# Trial-by-trial review of an antibody Fv modelled on ribosomal protein uS17

The target is the bacterial small ribosomal subunit protein uS17.

Target sequence: MQERRKKFEGVVVSTKMQKTAVVIVERLAKHPLLGKTMKLKKRFIVHDEKMEARVGDKVRIMECRPISKTKKFVIVENLTRQKSRGASNDTATDNVHSG

Starting Fv, VH and VL, each numbered sequentially: VH: EVQLQQSGPELVQPGASVKISCKTSGYTFTDYDMHWVKQSHGKSLEWIGGILPKYDITSYKQSFKDKATLTVDKSSSTAYMELNSLTSEDSAVYYCATIRLGYWGQGTLVTVSA VL: DILLTQSPAILSVSPGERVSFSCRASQSASRNLHWFQQRINGSPRLLIEYISDLLSGIPSRFSGSGSGTDFTLTINSVESEDIADYYCQQDYGGLITFGSGTKLEIK

A model of the two together, with the target as the first chain:
């Protein structure tokens, strides 16, 4: 049985703890009475196995099996680093091989 | 073209404070954190701290937590570092750098006279 | 805190020679090791990100290698414009540390 896991995009705001990043995810929500679009922010404590995230990076996080009581998400893509790579590819999703 | 223009040199007395500016252009100021780096004469580079302008989030090297204060003005795309309680050991060139340390200002010389 | 030790402090070589700069970390920096050049009276210039990723505009004679705690910057054939100080830098875990630097001199 496969289930599509929740994915969010956010900005890394802290990497002070080992293999852990704090990511702010903003989402748009519509006020049910006013119809006005509002920005809502949520902080996620996410797993960063390689510890390659830097504060300010835009990342994609994905729901995973709980690593701890607070870590239920993992960084799956670094969008800032992916955008800047011209010479080599180091993302977790990269399948490029050298022979 | 990305540019980081720092304020000019400072000659100050011990015990005083100085505020160095780093005016940016050519990129979206809020997309990248800003870092500050100290270089004493003839010595290596020493990271002071960084600030993420979008959320006003700072981090500091422990030895600079009581020495340096990082702020930003988003409306002018300018970062600031204030150094307090200056001593002769604070005499150095100070750099700002952004975009994953790929762009650096020209440096600001601070001289603390005896 | 991860300490970065660069050796030797000074390298003196002739034009056209291959030169290597050593950087050793006190504990693993994973892939978070980067290299800078600083010419006299200049600001630092980023050469290489993540051990081996050469930035746009940096000559192909520069390369980086290593893993874990031992890292190397190499200039395959040194040119006179390469006279500078060279620094390694790490940002593993959000703390930024620079190495002590190696000065390159051309005979």
């Amino acid at each position: 049985m496969q289930e599509r896991r929740k994915k969010f995009e956010g900005v890394v705001v802290s990497t002070k703890m080992q293999k852990t990043a704090v990511v702010i995810v903003e989402r748009l929500a519509k006020h049910p009475l006013l119809g006005k679009t509002m920005k809502l922010k949520k902080r996620f404590i996410v797993h960063d196995e390689k510890m390659e995230a830097r504060v300010g990076d835009k990342v994609r996080i994905m729901e995973c099996r709980p690593i701890s009581k607070t870590k239920k998400f993992v960084i799956v893509e670094n969008l800032t680093r992916q955008k800047s790579r011209g010479a080599s590819n180091d993302t977790a999703t990269d399948n490029v091989h050298s022979g | 073209e990305v540019q980081l223009q720092q304020s000019g040199p400072e000659l100050v007395q011990p015990g005083a404070s100085v505020k160095i500016s780093c005016k940016t252009s050519g990129y979206t100021f809020t997309d990248y954190d800003m870092h500050w780096v100290k270089q004493s004469h003839g010595k290596s580079l020493e990271w002071i701290g960084g600030i993420l302008p979008k959320y006003d989030i700072t981090s500091y090297k422990q030895s600079f937590k009581d020495k340096a204060t990082l702020t930003v003005d988003k409306s002018s795309s300018t970062a600031y570092m204030e150094l307090n309680s200056l001593t002769s050991e604070d005499s150095a060139v100070y750099y700002c750098a952004t975009i994953r340390l790929g762009y650096w200002g020209q440096g600001t010389l601070v001289t603390v006279s005896a | 805190d991860i300490l970065l030790t660069q050796s030797p402090a000074i390298l003196s070589v002739s034009p056209g020679e291959r030169v290597s700069f050593s950087c050793r970390a006190s504990q693993s920096a994973s892939r978070n090791l980067h290299w800078f050049q600083q010419r006299i009276n200049g600001s630092p210039r980023l050469l290489i990100e993540y051990i081996s990723d050469l930035l746009s505009g940096i000559p192909s004679r520069f390369s980086g290698s290593g893993s874990g705690t031992d890292f190397t910057l190499t200039i395959n054939s040194v040119e006179s414009e390469d006279i500078a100080d060279y620094y390694c830098q790490q940002d593993y875990g959000g703390l930024i540390t620079f190495g002590s630097g190696t000065k390159l001199e051309i005979k």

Structures and outcomes alike were computed, and no effect described here has been tested at the bench.

Trial 1. The first trial made three edits to the starting design, which served as the template (the best design so far): VH p.Leu52Tyr/VL p.His34Trp/VL p.Tyr50Arg. The triple variant was predicted to bind far more weakly, so the template stayed. In the template, VH Leu52 in CDR-H2 lay against target Val55 and Gly56. VL His34 in CDR-L1 hydrogen-bonded to target Arg54, and VL Tyr50 in CDR-L2 covered target Glu52 and Arg81. The variant's interface could not be modelled reliably. Placing Arg50 near target Arg81 may have added charge repulsion, but the three effects cannot be separated.

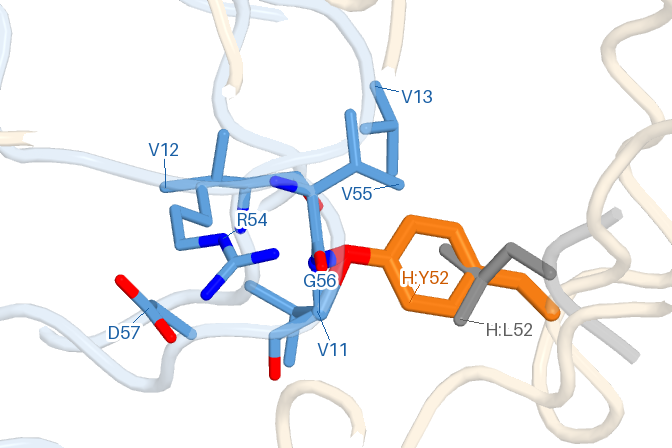
VH p.Leu52Tyr near target Val55 and Gly56, with the old side chain in gray, the new one in orange and target residues in blue. Dashes in these pictures mark polar contacts in a single prediction; the description keeps to bonds found in a majority of the models.

Trial 2. The next set was VH p.Tyr55Trp/VH p.Ser59Gly/VL p.Tyr92Trp. It was predicted to bind far more weakly than the template, which was kept. VH Tyr55, in CDR-H2, had rested on target Val11, Val13, Ile24 and Lys41 while hydrogen-bonding to target Glu26. VL Tyr92, in CDR-L3, had covered target Met51, whereas VH Ser59 had no steady contact. No dependable interface was modelled for the variant. Trp is bulkier than Tyr and lacks its hydroxyl, which may have hurt at either position.

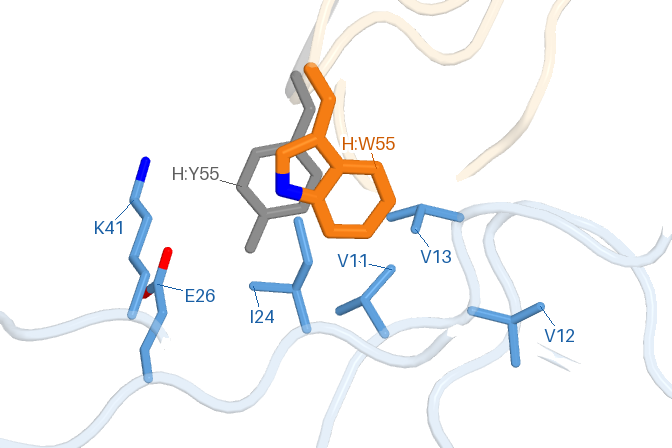
VH p.Tyr55Trp, laid onto the earlier pose, near target Val11, Val13, Ile24, Glu26 and Lys41.

Trial 3. A single edit, VL p.Arg31Ser, was predicted to bind far more weakly, and the template was unchanged. Arg31, in CDR-L1, had packed against target Glu52 and formed a salt bridge with it, despite sitting near the like-charged target Arg81. Ser is short and uncharged, so loss of the salt bridge is a likely reason for the fall, although the variant's own contacts were not reliably modelled.

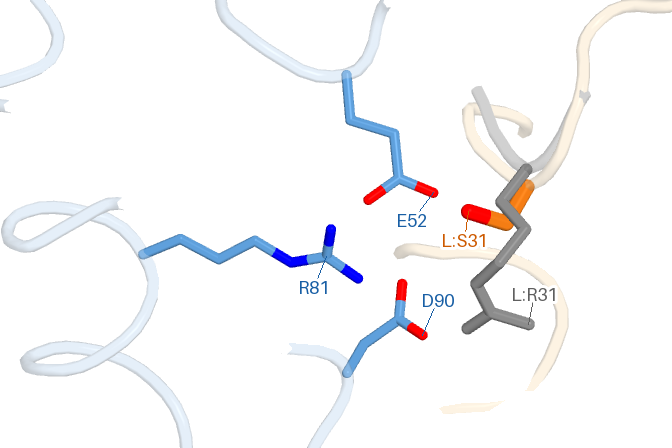
VL p.Arg31Ser, laid onto the earlier pose, near target Glu52 and Arg81.

Trial 4. VH p.Tyr55Gln/VL p.Asn32Arg was predicted to bind more weakly than the template, which again stayed in place. Gln55 is polar but has no aromatic ring to cover the target's Val11, Val13 and Ile24. In CDR-L1, Asn32 had used its side chain to hydrogen-bond to the backbone of target Met51. Arg32 brought a positive charge to a target loop that already contains Arg54, a plausible source of repulsion. The variant's contacts were uncertain, and the pairing hides each edit's share.

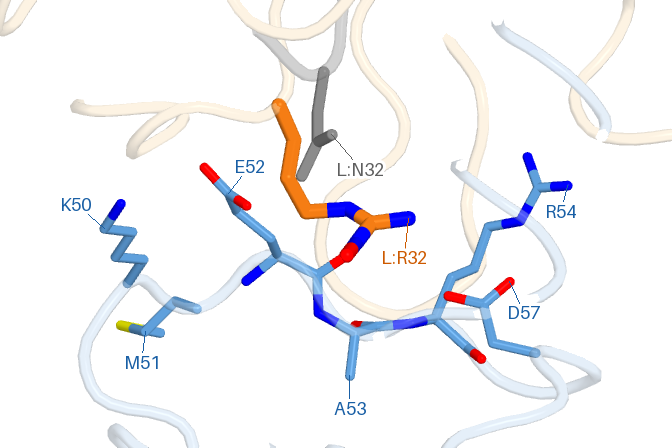
VL p.Asn32Arg near target Met51, Glu52 and Arg54.

Trial 5. VH p.Arg100Asp, made alone, was predicted to bind far more weakly, leaving the template as it was. Arg100, in CDR-H3, had formed a salt bridge with target Asp57, packed on target Arg54 and hydrogen-bonded to Arg54 through its own backbone. Asp reverses the side chain's charge, so attraction to target Asp57 would probably have become repulsion. No trustworthy set of new contacts was available to check this.

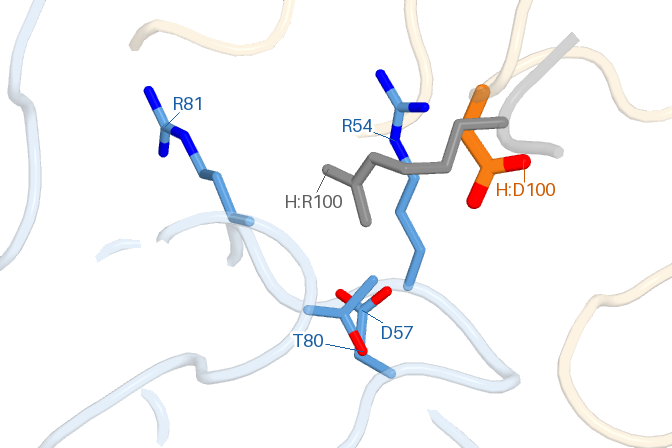
VH p.Arg100Asp, laid onto the earlier pose, near target Arg54, Asp57 and Arg81.

Trial 6. VL p.Ile96Asn was predicted to bind more tightly than the template, and the edit was carried forward. Position 96, in CDR-L3, had no steady target contact before or after the change. The one recorded difference was a loss: the backbone of VH Arg100 no longer hydrogen-bonded to target Arg54. The contacts therefore do not explain the gain.

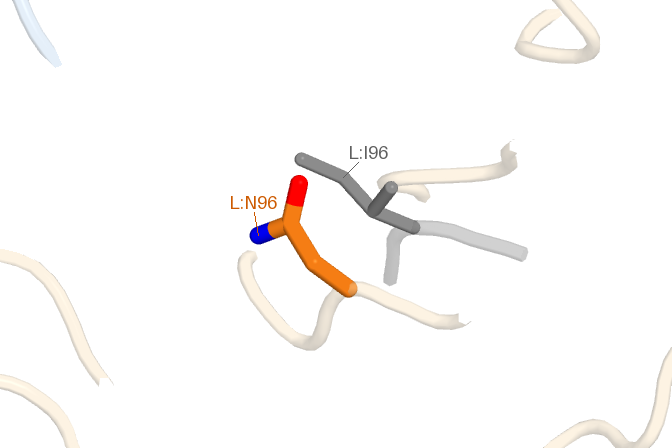
VL p.Ile96Asn, with no target residue close enough to be drawn.

Trial 7. On the new template, VH p.Tyr55Phe/VH p.Arg100His was predicted to bind far more weakly, and the template was retained. Tyr55 had packed on target Val11, Val13, Ile24, Glu26 and Lys41 and hydrogen-bonded to Glu26; Phe keeps the ring but not the hydroxyl. Arg100 had paired with target Asp57, and His is a weaker positive charge at most. Either change could have contributed, but the model gave no clear replacement contacts.

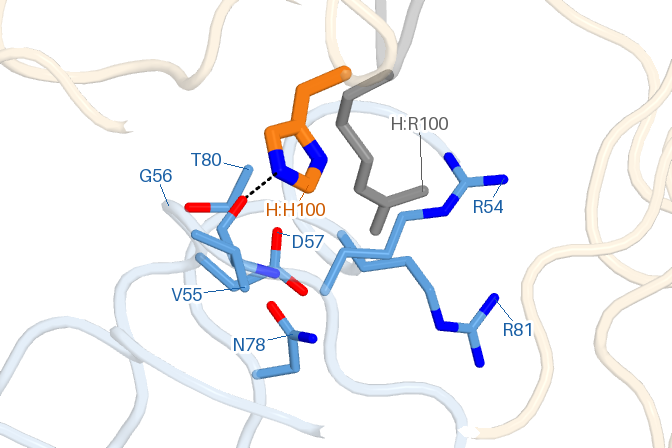
VH p.Arg100His near target Arg54, Asp57 and Arg81.

Trial 8. VL p.Asp91Phe/VL p.Gly93Leu was predicted to bind about as tightly as the template, so neither edit was kept. Both positions are in CDR-L3. Phe91 gave up Asp91's salt bridge with target Arg54 but packed on Arg54 and Thr15. Leu93 covered target Lys16, Met17, Gln18 and Met51, where Gly93 had made only slight contact with Thr15 and Lys16. The pose also shifted: VH Lys54 gained a salt bridge with target Glu26, while VL Glu49 lost one with target Arg54. New nonpolar contact may have offset the lost charge pairs.

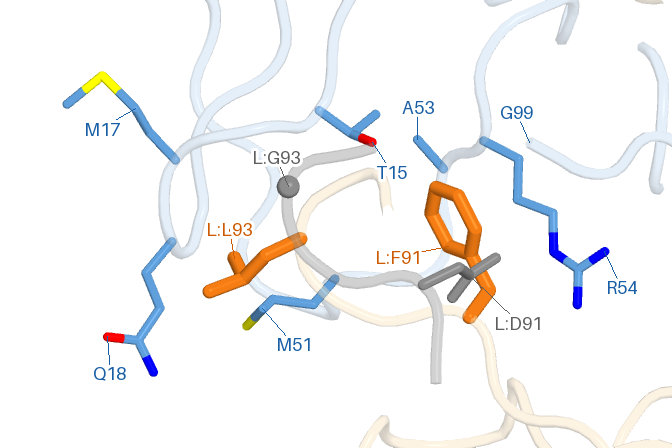
VL p.Asp91Phe/p.Gly93Leu near target Thr15, Met17, Gln18, Met51 and Arg54.

Trial 9. VH p.Lys54Ser/VH p.Ile57Val/VL p.Gly94Leu was predicted to bind far more weakly, and the template did not change. In CDR-H2, Lys54 had lightly touched target Val11 and Glu26, and Ile57 had packed on target Val13. In CDR-L3, the backbone of Gly94 had hydrogen-bonded to target Thr15. Leu94 is much larger than Gly and may have disturbed that close approach, but the variant's interface was unclear and the edits were not tested separately.

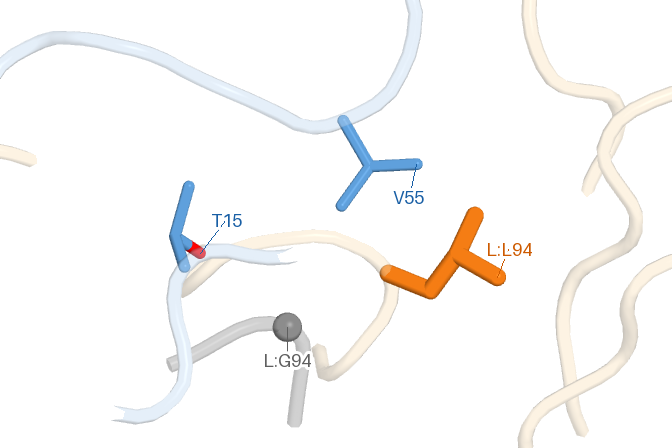
VL p.Gly94Leu, laid onto the earlier pose, near target Thr15 and Val55.

Trial 10. VL p.Asp53Trp/VL p.Tyr92Phe was predicted to bind far more weakly than the template, which remained in use. Asp53, in CDR-L2, had formed a salt bridge with target Arg81, and Tyr92 had packed on target Met51. Trp carries no charge to pair with Arg81, a probable part of the loss. Phe92 kept the ring and dropped only the hydroxyl. With no reliable new contacts, the two effects remain entangled.

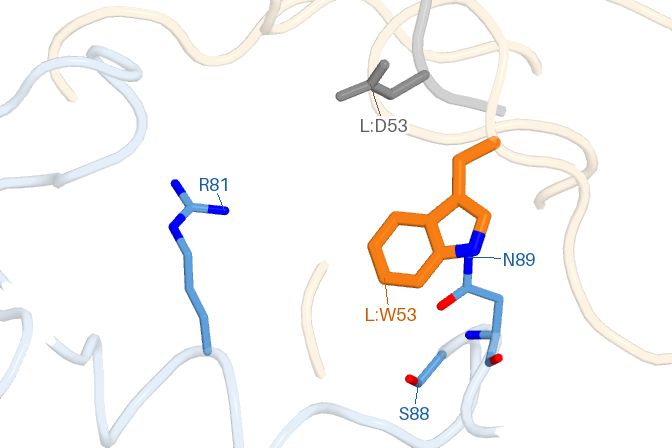
VL p.Asp53Trp near target Arg81, Ser88 and Asn89.

Trial 11. VH p.Tyr55Asn, this time on its own, was predicted to bind far more weakly, and the template stood. The edit removed the ring that had covered target Val11, Val13, Ile24 and Lys41, along with the hydroxyl-bearing side chain that had bonded to Glu26. Asn is polar but small, so it probably could not cover this largely nonpolar patch. Its own contacts were not confidently modelled.

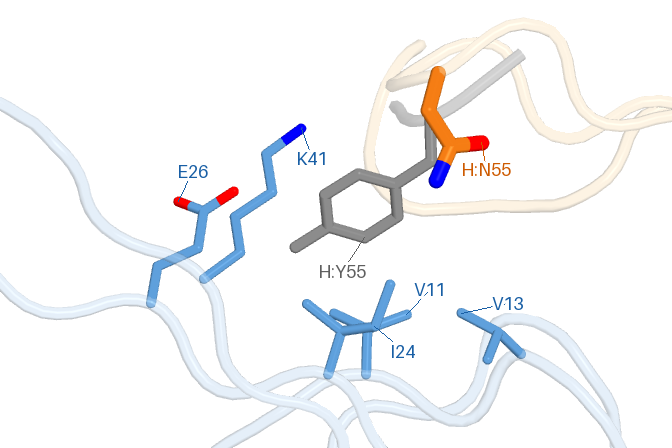
VH p.Tyr55Asn, laid onto the earlier pose, near target Val11, Val13, Ile24, Glu26 and Lys41.

Trial 12. VH p.Arg100His alone was predicted to bind more weakly, and the template was kept. His100 still packed on target Arg54 and hydrogen-bonded to target Asp57, but the salt bridge was gone. The pose shifted as well: VL Tyr50 gained a hydrogen bond to target Arg54, while VL His34 no longer packed on it. Exchanging a full charge pair for a hydrogen bond may account for the loss. The drop was smaller than in trial 7, which suggests that Phe55 had added to the damage there.

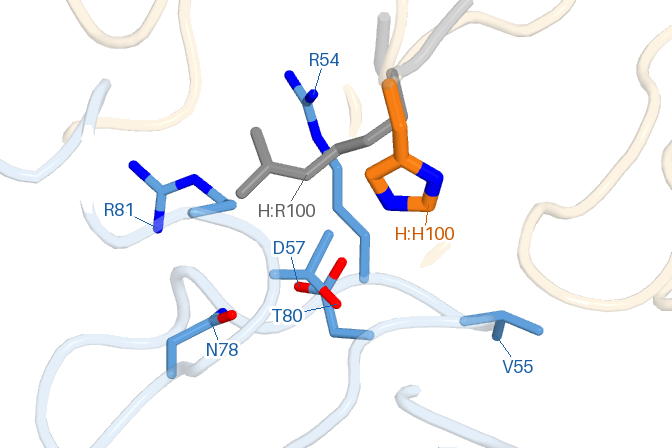
VH p.Arg100His near target Arg54, Asp57 and Arg81.

Trial 13. VH p.Lys54Arg was predicted to bind about as tightly as the template, and the edit was not carried forward. Arg54 of VH touched target Val11 and Glu26 as lightly as Lys54 had. Both side chains are long and positively charged, which probably explains why so little changed.

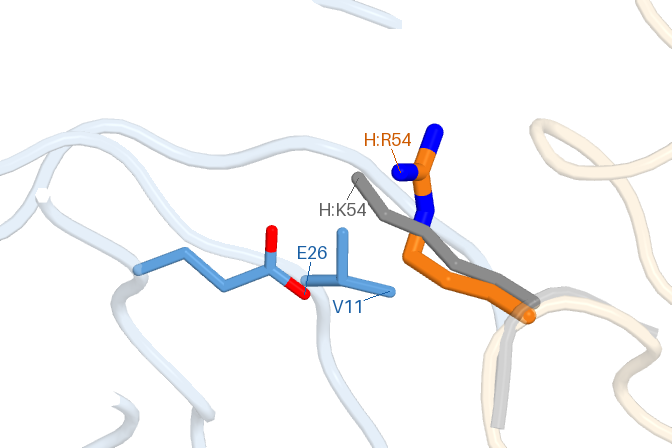
VH p.Lys54Arg near target Val11 and Glu26.

Trial 14. VH p.Lys54Glu/VH p.Tyr55Phe/VH p.Arg100Ser was predicted to bind far more weakly, so the template carried on. Glu54 put a negative charge near target Glu26, Phe55 lacked the hydroxyl that had served the bond to Glu26, and Ser100 could not form a salt bridge with target Asp57. Each change plausibly hurt, but the model offered no firm new contacts and no way to divide the loss.

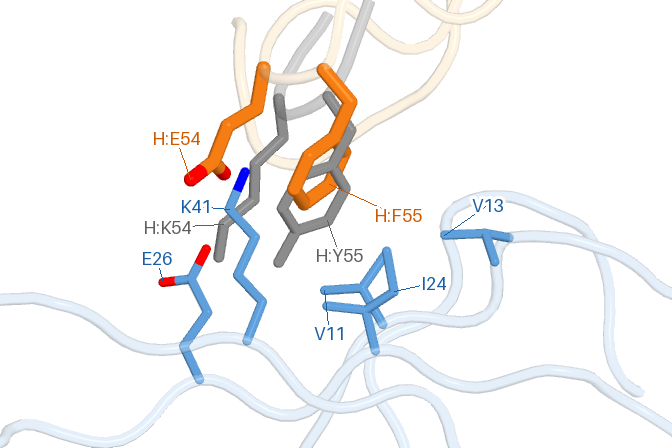
VH p.Lys54Glu/p.Tyr55Phe, laid onto the earlier pose, near target Val11, Val13, Glu26 and Lys41.

Trial 15. VL p.Ser30Gly/VL p.Leu55Gln/VL p.Gly93Pro was predicted to bind more tightly, and all three edits entered the template. Gly30 lost Ser30's packing on target Met51, and position 55 had no steady contact either way. Pro93 packed on target Met17, Gln18 and Met51, well beyond Gly93's slight touch. Elsewhere, VL Gln27 and the backbone of VL Ser28 gained hydrogen bonds to target Gln18, and VH Asp33 packed on target Val55. The added nonpolar surface of Pro93 may have helped, though the trial does not isolate it.

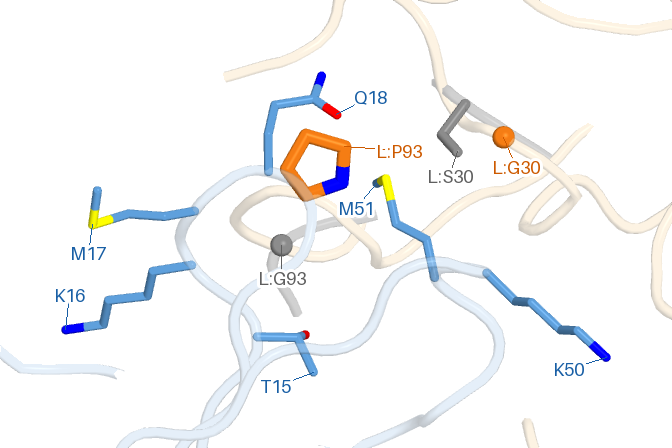
VL p.Ser30Gly/p.Gly93Pro near target Met17, Gln18 and Met51.

Trial 16. VH p.Asp33Ser/VH p.Tyr55Asn was predicted to bind far more weakly than the updated template, which was retained. Asp33, in CDR-H1, had packed on target Val55, and Tyr55 had kept its contacts around target Glu26. Asn55 had brought a similarly large loss by itself in trial 11, so it could account for this one. The effect of Ser33 stayed hidden, since no reliable interface was modelled.

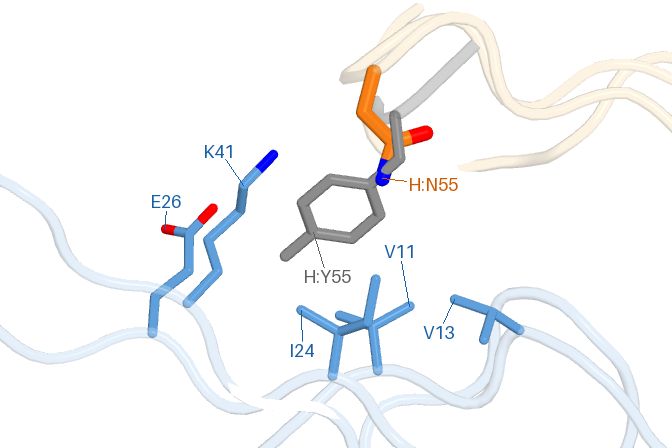
VH p.Tyr55Asn, laid onto the earlier pose, near target Val11, Val13, Ile24, Glu26 and Lys41.

Trial 17. VH p.Ile99Thr was predicted to bind about as tightly as the template and was not adopted. Ile99, in CDR-H3, had only grazed target Arg54, and Thr99 made no steady contact. Some neighboring contacts also vanished, including VH Asp33 on target Val55 and the VL Gln89 hydrogen bond to target Arg54. Why these losses left the prediction level is not clear from the contacts.

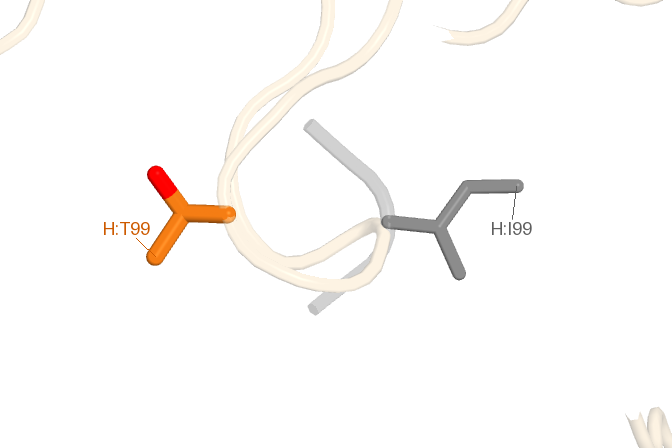
VH p.Ile99Thr, with the old binder laid onto the new pose and no target residue close enough to be drawn.

Trial 18. VH p.Asp33Ser/VL p.Ile51Ala was predicted to bind more tightly than the template, and both edits were carried forward. The Ser33 side chain hydrogen-bonded to the backbone of target Val55, replacing Asp33's packing there. VL position 51, in CDR-L2, had no steady contact before or after. VL Asn32 regained its hydrogen bond to the backbone of target Met51. A small, uncharged polar side chain may suit position 33, but the share due to Ala51 is unknown.

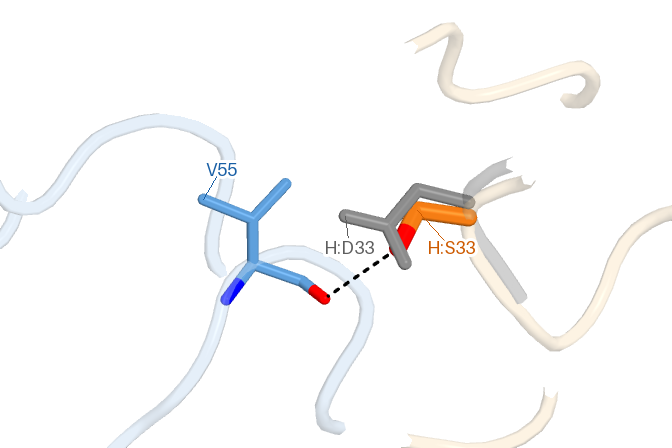
VH p.Asp33Ser near target Val55.

The best design overall was the one from trial 18, predicted to bind far more tightly than the starting Fv, with its interface modelled at moderate confidence. It carries VH p.Asp33Ser and VL p.Ser30Gly/p.Ile51Ala/p.Leu55Gln/p.Gly93Pro/p.Ile96Asn.

Final Fv, VH and VL: VH: EVQLQQSGPELVQPGASVKISCKTSGYTFTDYSMHWVKQSHGKSLEWIGGILPKYDITSYKQSFKDKATLTVDKSSSTAYMELNSLTSEDSAVYYCATIRLGYWGQGTLVTVSA VL: DILLTQSPAILSVSPGERVSFSCRASQSAGRNLHWFQQRINGSPRLLIEYASDLQSGIPSRFSGSGSGTDFTLTINSVESEDIADYYCQQDYPGLNTFGSGTKLEIK

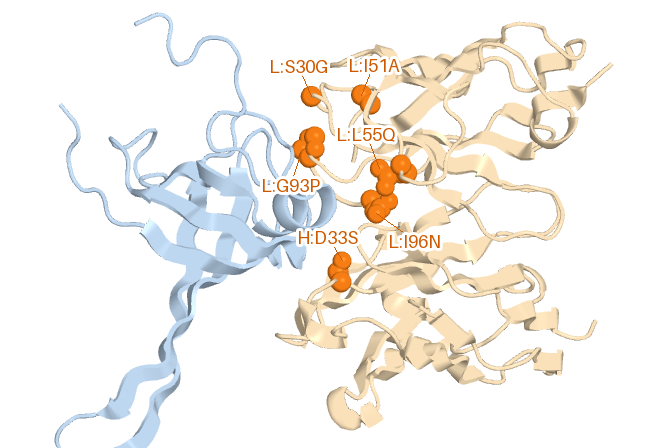
The whole final complex, with the target in pale blue, the binder in pale orange and the side chains that differ from the start as orange spheres.

What this target wants from a binder, as far as the predictions show, is an aromatic anchor ringed by well-placed charges. They favor Tyr at VH 55, where the ring covers target Val11 and Ile24 and the side chain bonds to Glu26. Asn alone was costly there, and every set containing Trp, Gln or Phe also lost. VH 100 favors Arg, opposite target Asp57: Asp was far worse and His less so. VL 31 likewise favors Arg, facing target Glu52.

Other lessons are less certain. VH 54 tolerates Lys or Arg, while Ser and Glu appeared only in losing sets. VL 93 seems to accept nonpolar side chains over target Met17 and Met51, with Pro in a gaining set and Leu in a neutral one. VH 33 may favor Ser, provided Tyr55 is intact. VL Tyr92, Gly94 and Asp53 are best left alone, since the sets that changed them lost heavily, though none was tested singly. VL Asn96 was favored without a visible reason. Above all, the predictions advise against reversing charge opposite target Asp57 and against giving up the ring over the Val11 patch.